Side-chain replacements in an antibody Fv modelled against an ESAT-6-like protein

The target was an ESAT-6-like protein from Chloroflexota: MTDEIRMDYGLMEDMSKTFQMSVEQLQDTLSAMQNVANELEDGALLGRGGDAFTEAIRNKLSPAISRLIEKFQELAEDVNKAMEDMRSADTSTERMY

The starting Fv, with each chain numbered sequentially, was: VH: EVQLQQSGAELVKPGASVKLSCTASGFSITFYYMHWVKQRPEQGLEWIGRIYPFKGDIKYDPKFQGKATITADTSSNSAYLQLSSLTSEDTAVYYCSRTPLYSAPNYWGQGTLVTVSA VL: DIQMTQSPSSLSASLGGKVTITCKASQDVSIYLAWYQHKPGKGPRLLIHYIDILQPGIPSRFSGSGSGRDYSFSISNLEPEDIATYYCLQSYSGFTFGGGTKLEIK

Structure prediction before any mutation:
């Protein structure tokens, strides 16, 4: 009857928090990687090897992590929307029946 | 070790403009939202807006559209708030803060007092 | 715009006691609810984010709860250092602070 609507709100809330905390950790990783790239460009590792490494950080790895952040944020938003819809539907269903 | 250092107090005349700065140390502002918040004397906290320096994405509370201009300079690791056409309503302490994306501000500057007086 | 209604606007309580502050949002803000402590001359201090997650270094006598639109914040075993103004913040869409609660200890 309405059993498919009875999801565990506590579990969904925990999922959303987990995705958000994962986003925060990935952002800290991006910031740390930018600091490393800045230090290498400031002379910590000069030459062709250092240039290739900083290019890989800035042009390959950082964009890839940024895309992963966006995906986790989308997942968190999907869970949040599902919780919001379930709260609204539960209220409406009780009043209609 | 994460710190946000704000510029010093400002005494300005009505109709003028002022630009406040917020310089970060211990992290790069590039991948964080940098926010500005206003607190008038004996009043609560009021969000002005934020910038995401990586994309240049800026959002303002509608009440501050046309009043506030938020910018960032990643080379100096600094965010800025410019207030235009100052009036007595703009007399307040202004805070900058750092937020992980889609989260609450977890570090704040010390505040900058702006006093608008004839 | 999301409105945040914070209650009460002021509180007076005894040392060692417990207080509870509430915030009601005008719409569902999901997990995006935080609590701040603010003392004169300093920037606000984040105590709790995501409804009930304590920031590192925040004593466990601070707690949060709630869901959807209705949120609560409690301080138990009150200490003199807890004299401050407390704010909720929704960060679901833009930022909206609650009106604040001034806590005094008698």
């Amino acid at each position: 009857m309405t059993d498919e609507i009875r999801m565990d709100y506590g579990l969904m809330e925990d999922m959303s928090k987990t995705f958000q905390m994962s986003v925060e950790q990935l952002q800290d990783t991006l910031s740390a990687m930018q600091n490393v790239a800045n230090e290498l460009e400031d002379g910590a590792l000069l030459g062709r090897g250092g240039d290739a490494f900083t290019e890989a950080i800035r042009n390959k790895l950082s964009p890839a992590i940024s895309r992963l952040i966006e995906k986790f944020q989308e997942l968190a938003e999907d869970v949040n929307k599902a919780m919001e819809d379930m709260r609204s539907a539960d209220t409406s269903t009780e009043r209609m029946y | 070790e994460v710190q946000l250092q704000q510029s010093g107090a400002e005494l300005v005349k009505p109709g003028a403009s002022v630009k406040l700065s917020c310089t970060a140390s211990g992290f790069s502002i590039t991948f964080y939202y940098m926010h500005w918040v206003k607190q008038r004397p004996e009043q609560g906290l009021e969000w002005i807006g934020r910038i995401y320096p990586f994309k240049g994405d800026i959002k303002y509370d509608p009440k501050f559209q046309g009043k506030a201009t938020i910018t960032a300079d990643t080379s100096s690791n600094s965010a800025y708030l410019q207030l235009s056409s100052l009036t007595s309503e703009d007399t307040a302490v202004y805070y900058c803060s750092r937020t992980p994306l889609y989260s609450a501000p977890n570090y704040w500057g010390q505040g900058t007092l702006v006093t608008v007086s004839a | 715009d999301i409105q945040m209604t914070q209650s009460p606007s002021s509180l007076s309580a005894s040392l060692g006691g417990k207080v509870t502050i509430t915030c009601k949002a005008s719409q569902d803000v999901s997990i995006y609810l935080a609590w701040y402590q603010h003392k004169p001359g300093k920037g606000p201090r984040l105590l709790i984010h995501y409804i009930d997650i304590l920031q590192p270094g925040i004593p466990s006598r601070f707690s949060g709860s709630g869901s959807g639109r209705d949120y609560s914040f409690s301080i138990s075993n009150l200490e003199p250092e807890d004299i401050a103004t407390y704010y909720c913040l929704q960060s679901y869409s833009g930022f909206t602070f609650g009106g604040g609660t001034k806590l005094e200890i008698k």

All structures and effects on binding were estimates from a structure prediction model, and none was measured.

Trial 1. The binder bearing heavy-chain Ser28Asp and Tyr102Leu was predicted to bind about as well as the starting design, which remained the incumbent. In CDR-H1, Asp28 kept the backbone hydrogen bond to target Ser31 and added contact with target Gln34. In CDR-H3, Leu102 lay against target Gln73 as tyrosine had, suggesting that this contact did not require an aromatic ring.

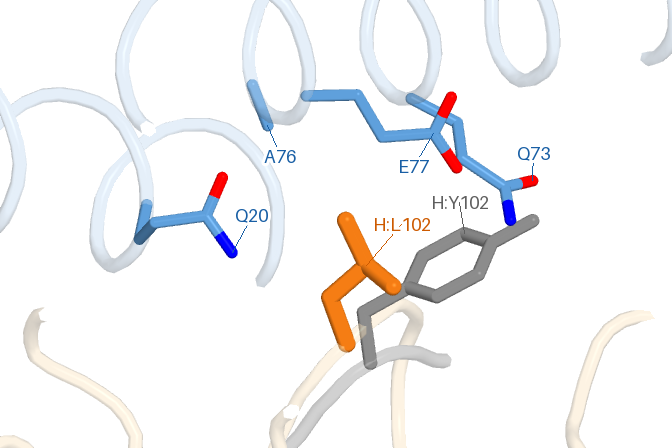
Heavy-chain Tyr102Leu is shown with the old side chain in gray, the new one in orange, and target Gln20, Gln73, Ala76 and Glu77 in blue. Throughout, dashed lines are the polar contacts of just the one model drawn; some don't hold up in repeat predictions, and the text doesn't count them.

Trial 2. Calculations indicated that heavy-chain Phe54Gln and Ser103Ala were roughly neutral toward complex formation, and neither was kept. Phe54 in CDR-H2 had only grazed target Ser66, and glutamine found no lasting partner. Alanine at 103 lacked the hydroxyl that had hydrogen-bonded to target Glu24. That bond appeared dispensable, although new contacts elsewhere, including one from light-chain Tyr92 to target Glu84, may have compensated.

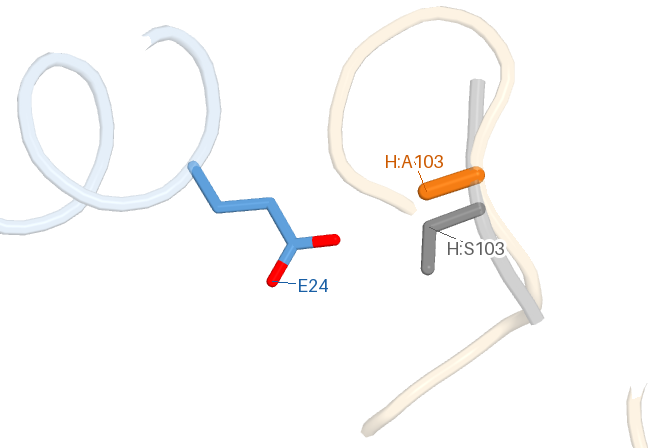
Heavy-chain Ser103Ala is shown beside target Glu24.

Trial 3. Following heavy-chain Tyr32Arg and Phe54Val, predicted binding was reduced, and the incumbent stood. Tyr32 in CDR-H1 had hydrogen-bonded to target Asp28 while resting against target Ser31. The variant could not be placed reliably, so its contacts were unknown. Because position 54 had tolerated glutamine, loss of the tyrosine was the likelier cause, even though arginine could in principle pair with aspartate.

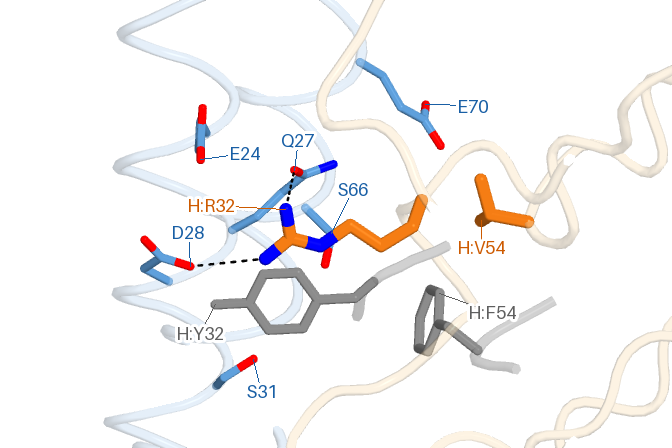
Heavy-chain Tyr32Arg and Phe54Val are shown with target Glu24, Gln27, Asp28, Ser31, Ser66 and Glu70.

Trial 4. For heavy-chain Leu101Thr with light-chain Tyr32Gln, the prediction was weaker binding, and both were discarded. Leu101 in CDR-H3 had engaged target Gln27 through packing and a backbone hydrogen bond. Light-chain Tyr32 in CDR-L1 had lain against target Gln20 and hydrogen-bonded to it and to target Asn80. No dependable binding arrangement emerged. Both replacements removed nonpolar surface, and either could have been responsible.

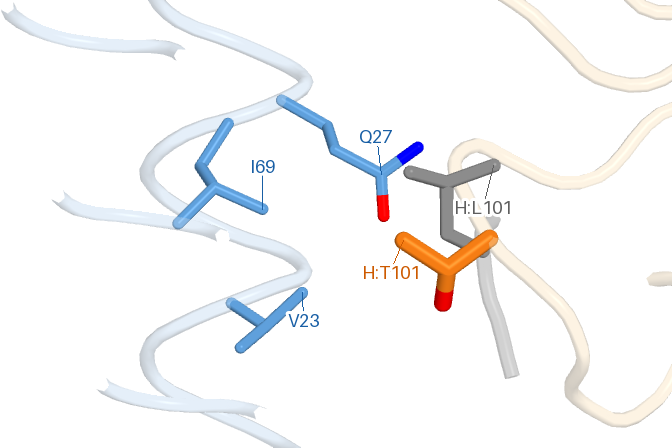
Heavy-chain Leu101Thr, laid onto the earlier design's pose, is shown with target Val23, Gln27 and Ile69.

Trial 5. The binder bearing light-chain Ile31Val and Tyr50Arg was predicted to bind less well than the incumbent and was dropped. Ile31 had contacted target Ser16, Lys17 and Gln20. Tyr50 in CDR-L2 had stretched along the target helix over Lys17, Gln20, Met21 and Glu24, hydrogen-bonding to the last. The variant's position was uncertain. Arginine may have been a poor substitute for the broad ring, bringing positive charge near target Lys17, though the shorter valine may also have mattered.

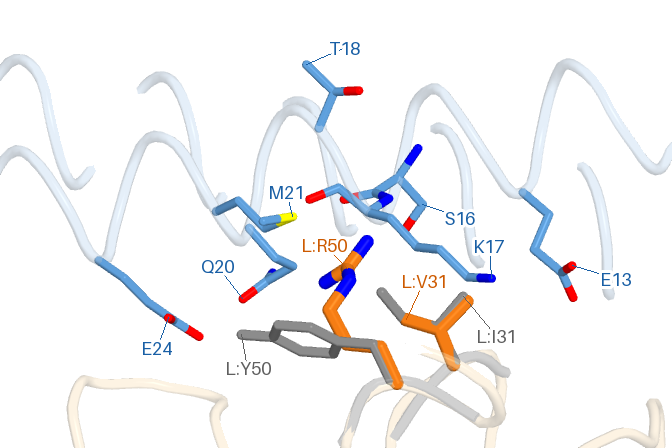
Light-chain Tyr50Arg and Ile31Val, laid onto the earlier design's pose, are shown with target Glu13, Ser16, Lys17, Gln20, Met21 and Glu24.

Trial 6. Calculations indicated that heavy-chain Ser28Arg and Leu101Phe, together with light-chain Ile51Ser, disfavored complex formation, so none was adopted. No trustworthy complex was obtained. Light-chain Ile51 had made only glancing contact with target Glu13, and heavy-chain Ser28 had bonded to target Ser31 through the backbone. A rigid ring might have fitted less well than leucine against target Gln27, but the effects could not be separated.

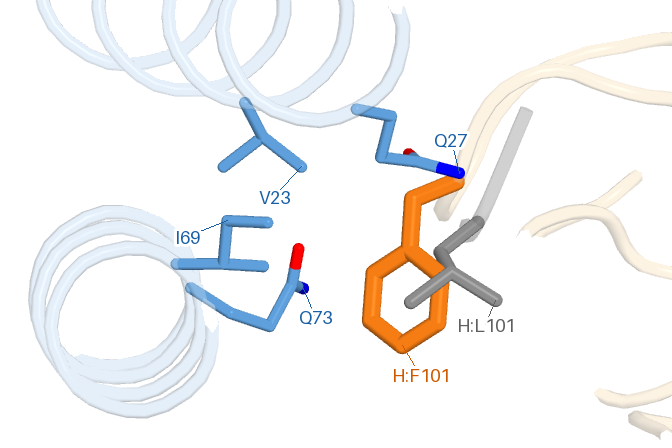
Heavy-chain Leu101Phe, laid onto the earlier design's pose, is shown with target Val23, Gln27, Ile69 and Gln73.

Trial 7. Following heavy-chain Pro100His and light-chain Ser30Asn, predicted binding was greatly enhanced, and this variant became the incumbent. Pro100 in CDR-H3 had simply rested on target Glu24. Histidine kept that contact, extended to target Gln27 and hydrogen-bonded to target Asp28. In CDR-L1, Asn30 stayed against target Asn80, but hydrogen-bonded to target Glu84 and Arg87 where serine had bonded to Asn80. Both new side chains could donate and accept hydrogen bonds, which plausibly suited these charged surfaces, though their separate contributions were unknown.

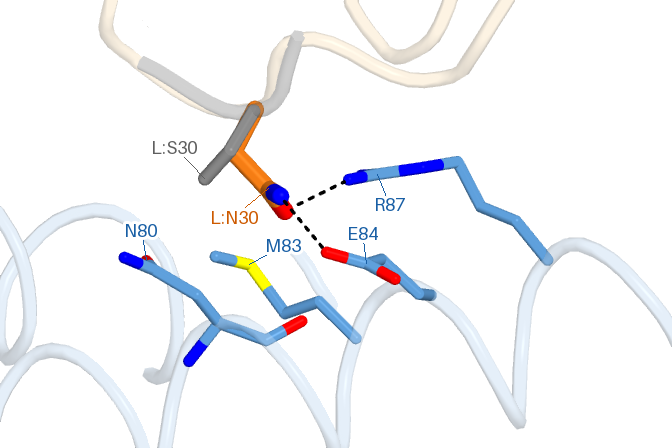
Light-chain Ser30Asn is shown with target Asn80, Met83, Glu84 and Arg87.

Trial 8. For heavy-chain Ser28Gln and Tyr102Phe with light-chain Phe95Leu, the prediction was stronger binding, and all were carried forward. Ser28 had only brushed target Ser31 and Asn35 in the incumbent, whereas the longer glutamine hydrogen-bonded to target Asn35 and Asn38. Phe102 lay against target Glu77 instead of Gln73, and light-chain position 95 in CDR-L3 had no persistent target contact in either form. The new amide bonds offered a possible explanation, but neighboring contacts also shifted, and heavy-chain Ser103 lost its bond to target Glu24.

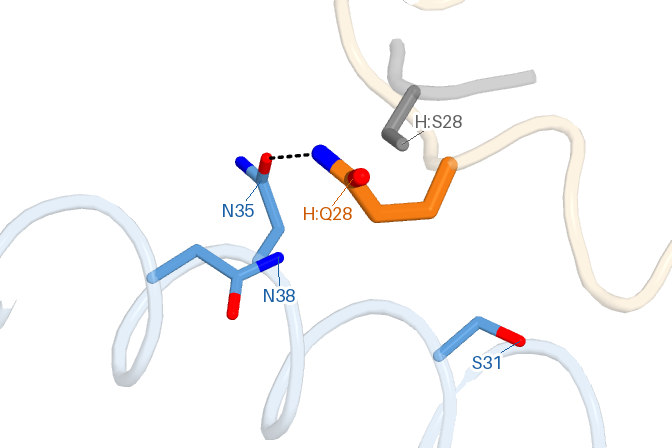
Heavy-chain Ser28Gln is shown with target Ser31, Asn35 and Asn38.

Trial 9. The binder bearing heavy-chain His100Lys and light-chain Ile31His was predicted to bind far less well than the incumbent, which was retained. His100 had packed against target Glu24 and Gln27 and hydrogen-bonded to target Asp28 and the Glu24 backbone. Light-chain Ile31 had touched target Glu13 and Lys17. The variant adopted no reliable orientation. Although lysine matched the acidic patch in charge, it may have lacked the ring's fit, or histidine may have been unsuitable at light-chain 31.

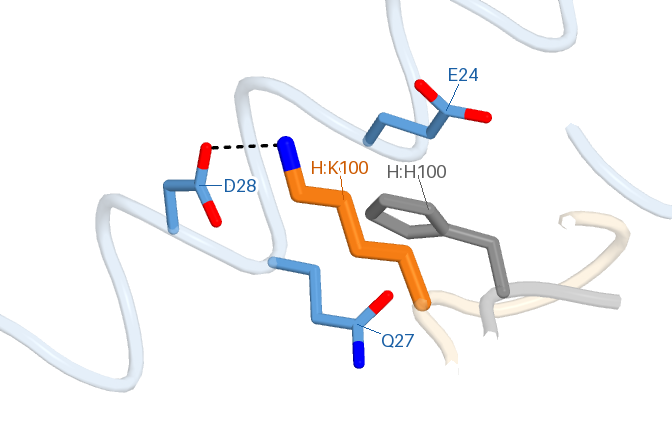
Heavy-chain His100Lys is shown with target Glu24, Gln27 and Asp28.

Trial 10. Calculations indicated that heavy-chain Tyr52Val and Phe54Ser, together with light-chain Tyr50His, strongly disfavored complex formation, and they were rejected. In the incumbent's CDR-H2, Tyr52 had hydrogen-bonded to target Gln73 and Phe54 had rested on target Ser66. Histidine at light-chain 50 kept a ring but probably lacked tyrosine's reach from target Lys17 to Glu24. With several large aromatics removed and the complex poorly defined, no single cause could be assigned.

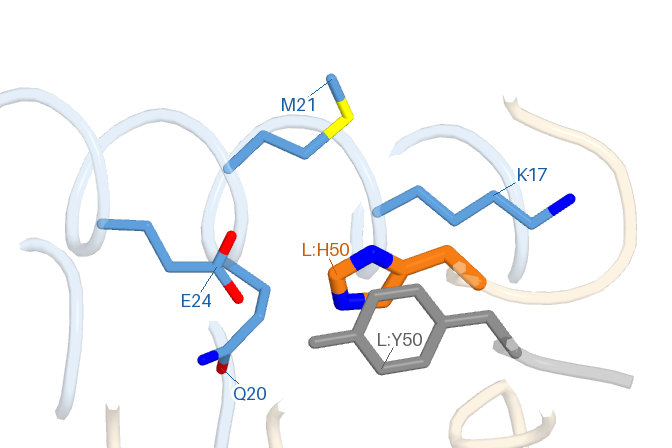
Light-chain Tyr50His is shown with target Lys17, Gln20, Met21 and Glu24.

Trial 11. Following heavy-chain Phe31Ser and Leu101Tyr, predicted binding was sharply reduced, leaving the incumbent unchanged. Phe31 in CDR-H1 had covered target Gln34, Ser66 and Ile69, a surface serine was probably too small to span. Leu101 had sat against target Gln73 and Glu77, with a backbone hydrogen bond to target Gln20. The variant could not be positioned with confidence. As in trial 6, a ring at 101 accompanied a loss without being tested alone.

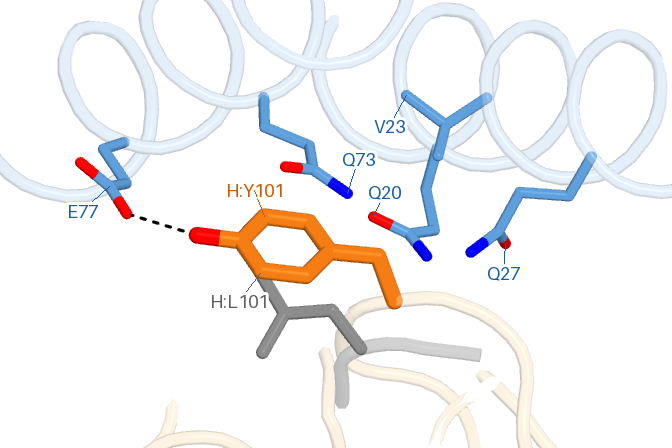
Heavy-chain Leu101Tyr is shown with target Gln20, Val23, Gln27, Gln73 and Glu77.

Trial 12. For heavy-chain Tyr32Asn and Tyr52Asn with light-chain Tyr50Asn, the prediction was much weaker binding, and none was kept. The tyrosines had hydrogen-bonded to target Asp28, Gln73 and Glu24, respectively. No credible binding mode was found. Asparagine can also form hydrogen bonds, but it was presumably too short to reach the same partners and offered little packing surface.

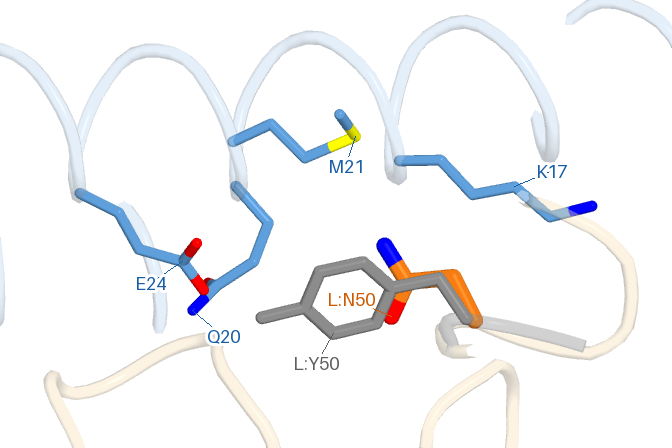
Light-chain Tyr50Asn, laid onto the earlier design's pose, is shown with target Lys17, Gln20, Met21 and Glu24.

Trial 13. The binder bearing heavy-chain His100Ile and light-chain Asn30Ser was predicted to bind far less well than the incumbent and was set aside. Ile100 still packed against target Glu24 and Gln27 but lost histidine's hydrogen bonds to target Asp28 and the Glu24 backbone. Light-chain Ser30 bonded to target Arg87, whereas asparagine had bonded to the target Asn80 backbone. The result suggested that packing alone was insufficient at heavy-chain 100, although the return to serine may have shared the cost.

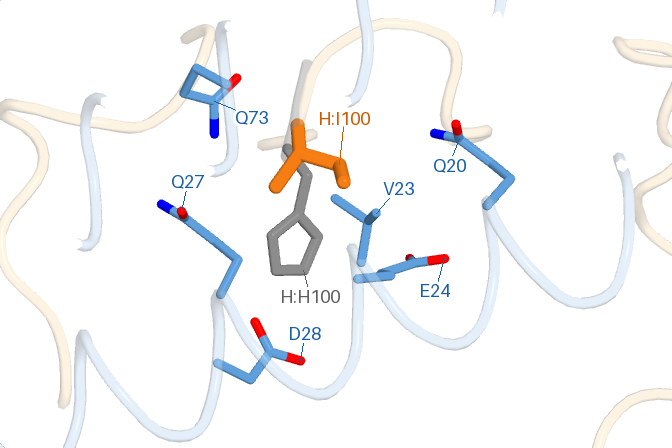
Heavy-chain His100Ile is shown with target Gln20, Val23, Glu24, Gln27, Asp28 and Gln73.

Trial 14. Calculations indicated that heavy-chain Thr99Ser and light-chain Tyr92Lys favored complex formation, and the variant became the incumbent. Tyr92 in CDR-L3 had lain against target Asn80 and Glu84 and hydrogen-bonded to the latter. Lysine exchanged these contacts for a salt bridge with Glu84, a plausible source of the gain. Heavy-chain position 99 had no stable target contact before or after, but an indirect effect remained possible, since heavy-chain Phe31 shifted from target Ser66 and Ile69 to Leu30 and Ser31.

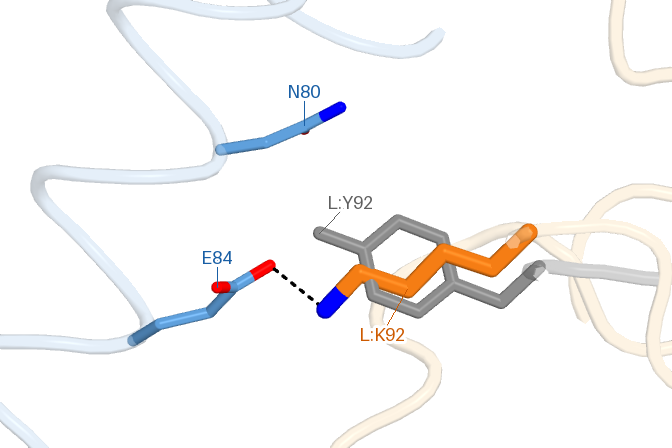
Light-chain Tyr92Lys is shown with target Asn80 and Glu84.

Trial 15. Following light-chain Asp28Glu and Asn30Lys, predicted binding was reduced, and the incumbent stayed. Glu28 preserved the CDR-L1 salt bridge to target Arg87 and no longer sat against the like-charged target Glu84. Lys30 formed a salt bridge with Glu84 but gave up asparagine's hydrogen bond to the target Asn80 backbone, and light-chain Tyr32 lost its bond to target Gln20. With light-chain Lys92 already paired to Glu84 in the incumbent, another lysine may have added too little to offset these losses.

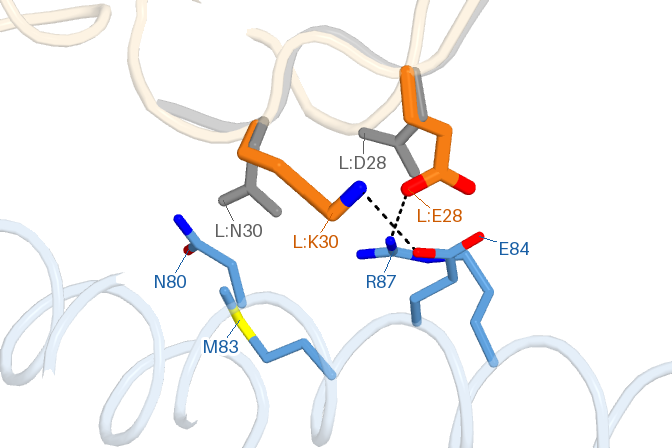
Light-chain Asn30Lys and Asp28Glu are shown with target Asn80, Met83, Glu84 and Arg87.

Trial 16. For heavy-chain Phe31Leu and His100Asn, the prediction was weaker binding, and neither was retained. Leu31 still touched target Leu30 and Ser31 but lost the contact with target Gln34 and the backbone hydrogen bond to target Gln27. Asn100 kept the hydrogen bond to target Asp28, yet packed only against target Glu24, where histidine had also covered Gln27 and Asp28. Neighboring heavy-chain Gln28 lost contacts too. The smaller side chains apparently left the target helix less well covered.

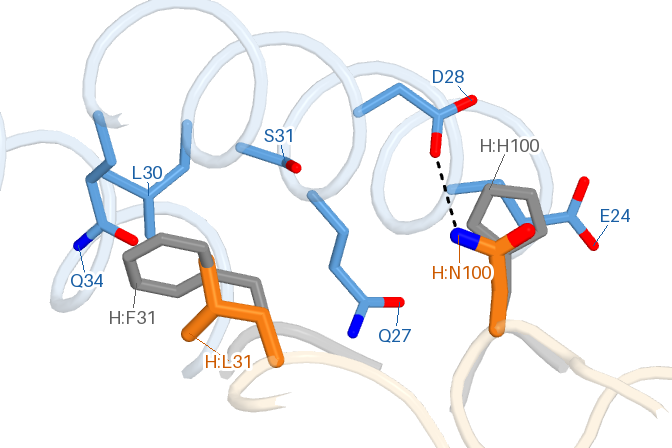
Heavy-chain Phe31Leu and His100Asn are shown with target Glu24, Gln27, Asp28, Leu30, Ser31 and Gln34.

The best design overall came from trial 14. It had a confidently modelled interface and was predicted to bind far better than the start. It carried heavy-chain Ser28Gln, Thr99Ser, Pro100His and Tyr102Phe, and light-chain Ser30Asn, Tyr92Lys and Phe95Leu.

Its sequence was: VH: EVQLQQSGAELVKPGASVKLSCTASGFQITFYYMHWVKQRPEQGLEWIGRIYPFKGDIKYDPKFQGKATITADTSSNSAYLQLSSLTSEDTAVYYCSRSHLFSAPNYWGQGTLVTVSA VL: DIQMTQSPSSLSASLGGKVTITCKASQDVNIYLAWYQHKPGKGPRLLIHYIDILQPGIPSRFSGSGSGRDYSFSISNLEPEDIATYYCLQSKSGLTFGGGTKLEIK

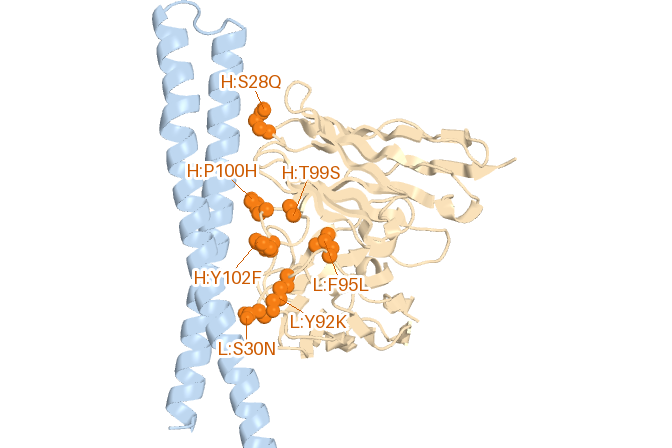
The whole final complex is shown with the target in pale blue, the binder in pale orange, and side chains that differ from the start as orange spheres.

Overall, the predictions favored side chains that both covered and hydrogen-bonded to the target's polar helical surface, although replacements were always tested in combination. Around target Glu24, Gln27 and Asp28, they favored histidine at heavy-chain 100, leucine at 101 and tyrosine at 32. Phenylalanine at heavy-chain 31 covered target Leu30, Ser31 and Gln34, with glutamine at heavy-chain 28 alongside. Light-chain Tyr50 spanned target Lys17 to Glu24, light-chain Ile31 rested on target Ser16 and Lys17, and light-chain Tyr32 bridged target Gln20 and Asn80. Near target Asn80 and Glu84, the preferred pairing was asparagine at light-chain 30 and lysine at light-chain 92. Salt bridges from heavy-chain Lys55, light-chain Asp28 and light-chain Asp52 to target Glu70, Arg87 and Lys17, respectively, were present in both the starting and final designs.

Heavy-chain positions 28, 54, 102 and 103 tolerated some variation. The predictions disfavored variants that replaced heavy-chain Phe31, Tyr32, Tyr52 or His100, or light-chain Tyr32 or Tyr50, and those that placed threonine or a ring at heavy-chain 101. They also argued against trading a well-fitted ring or amide for a positive charge merely because an acidic target residue lay nearby.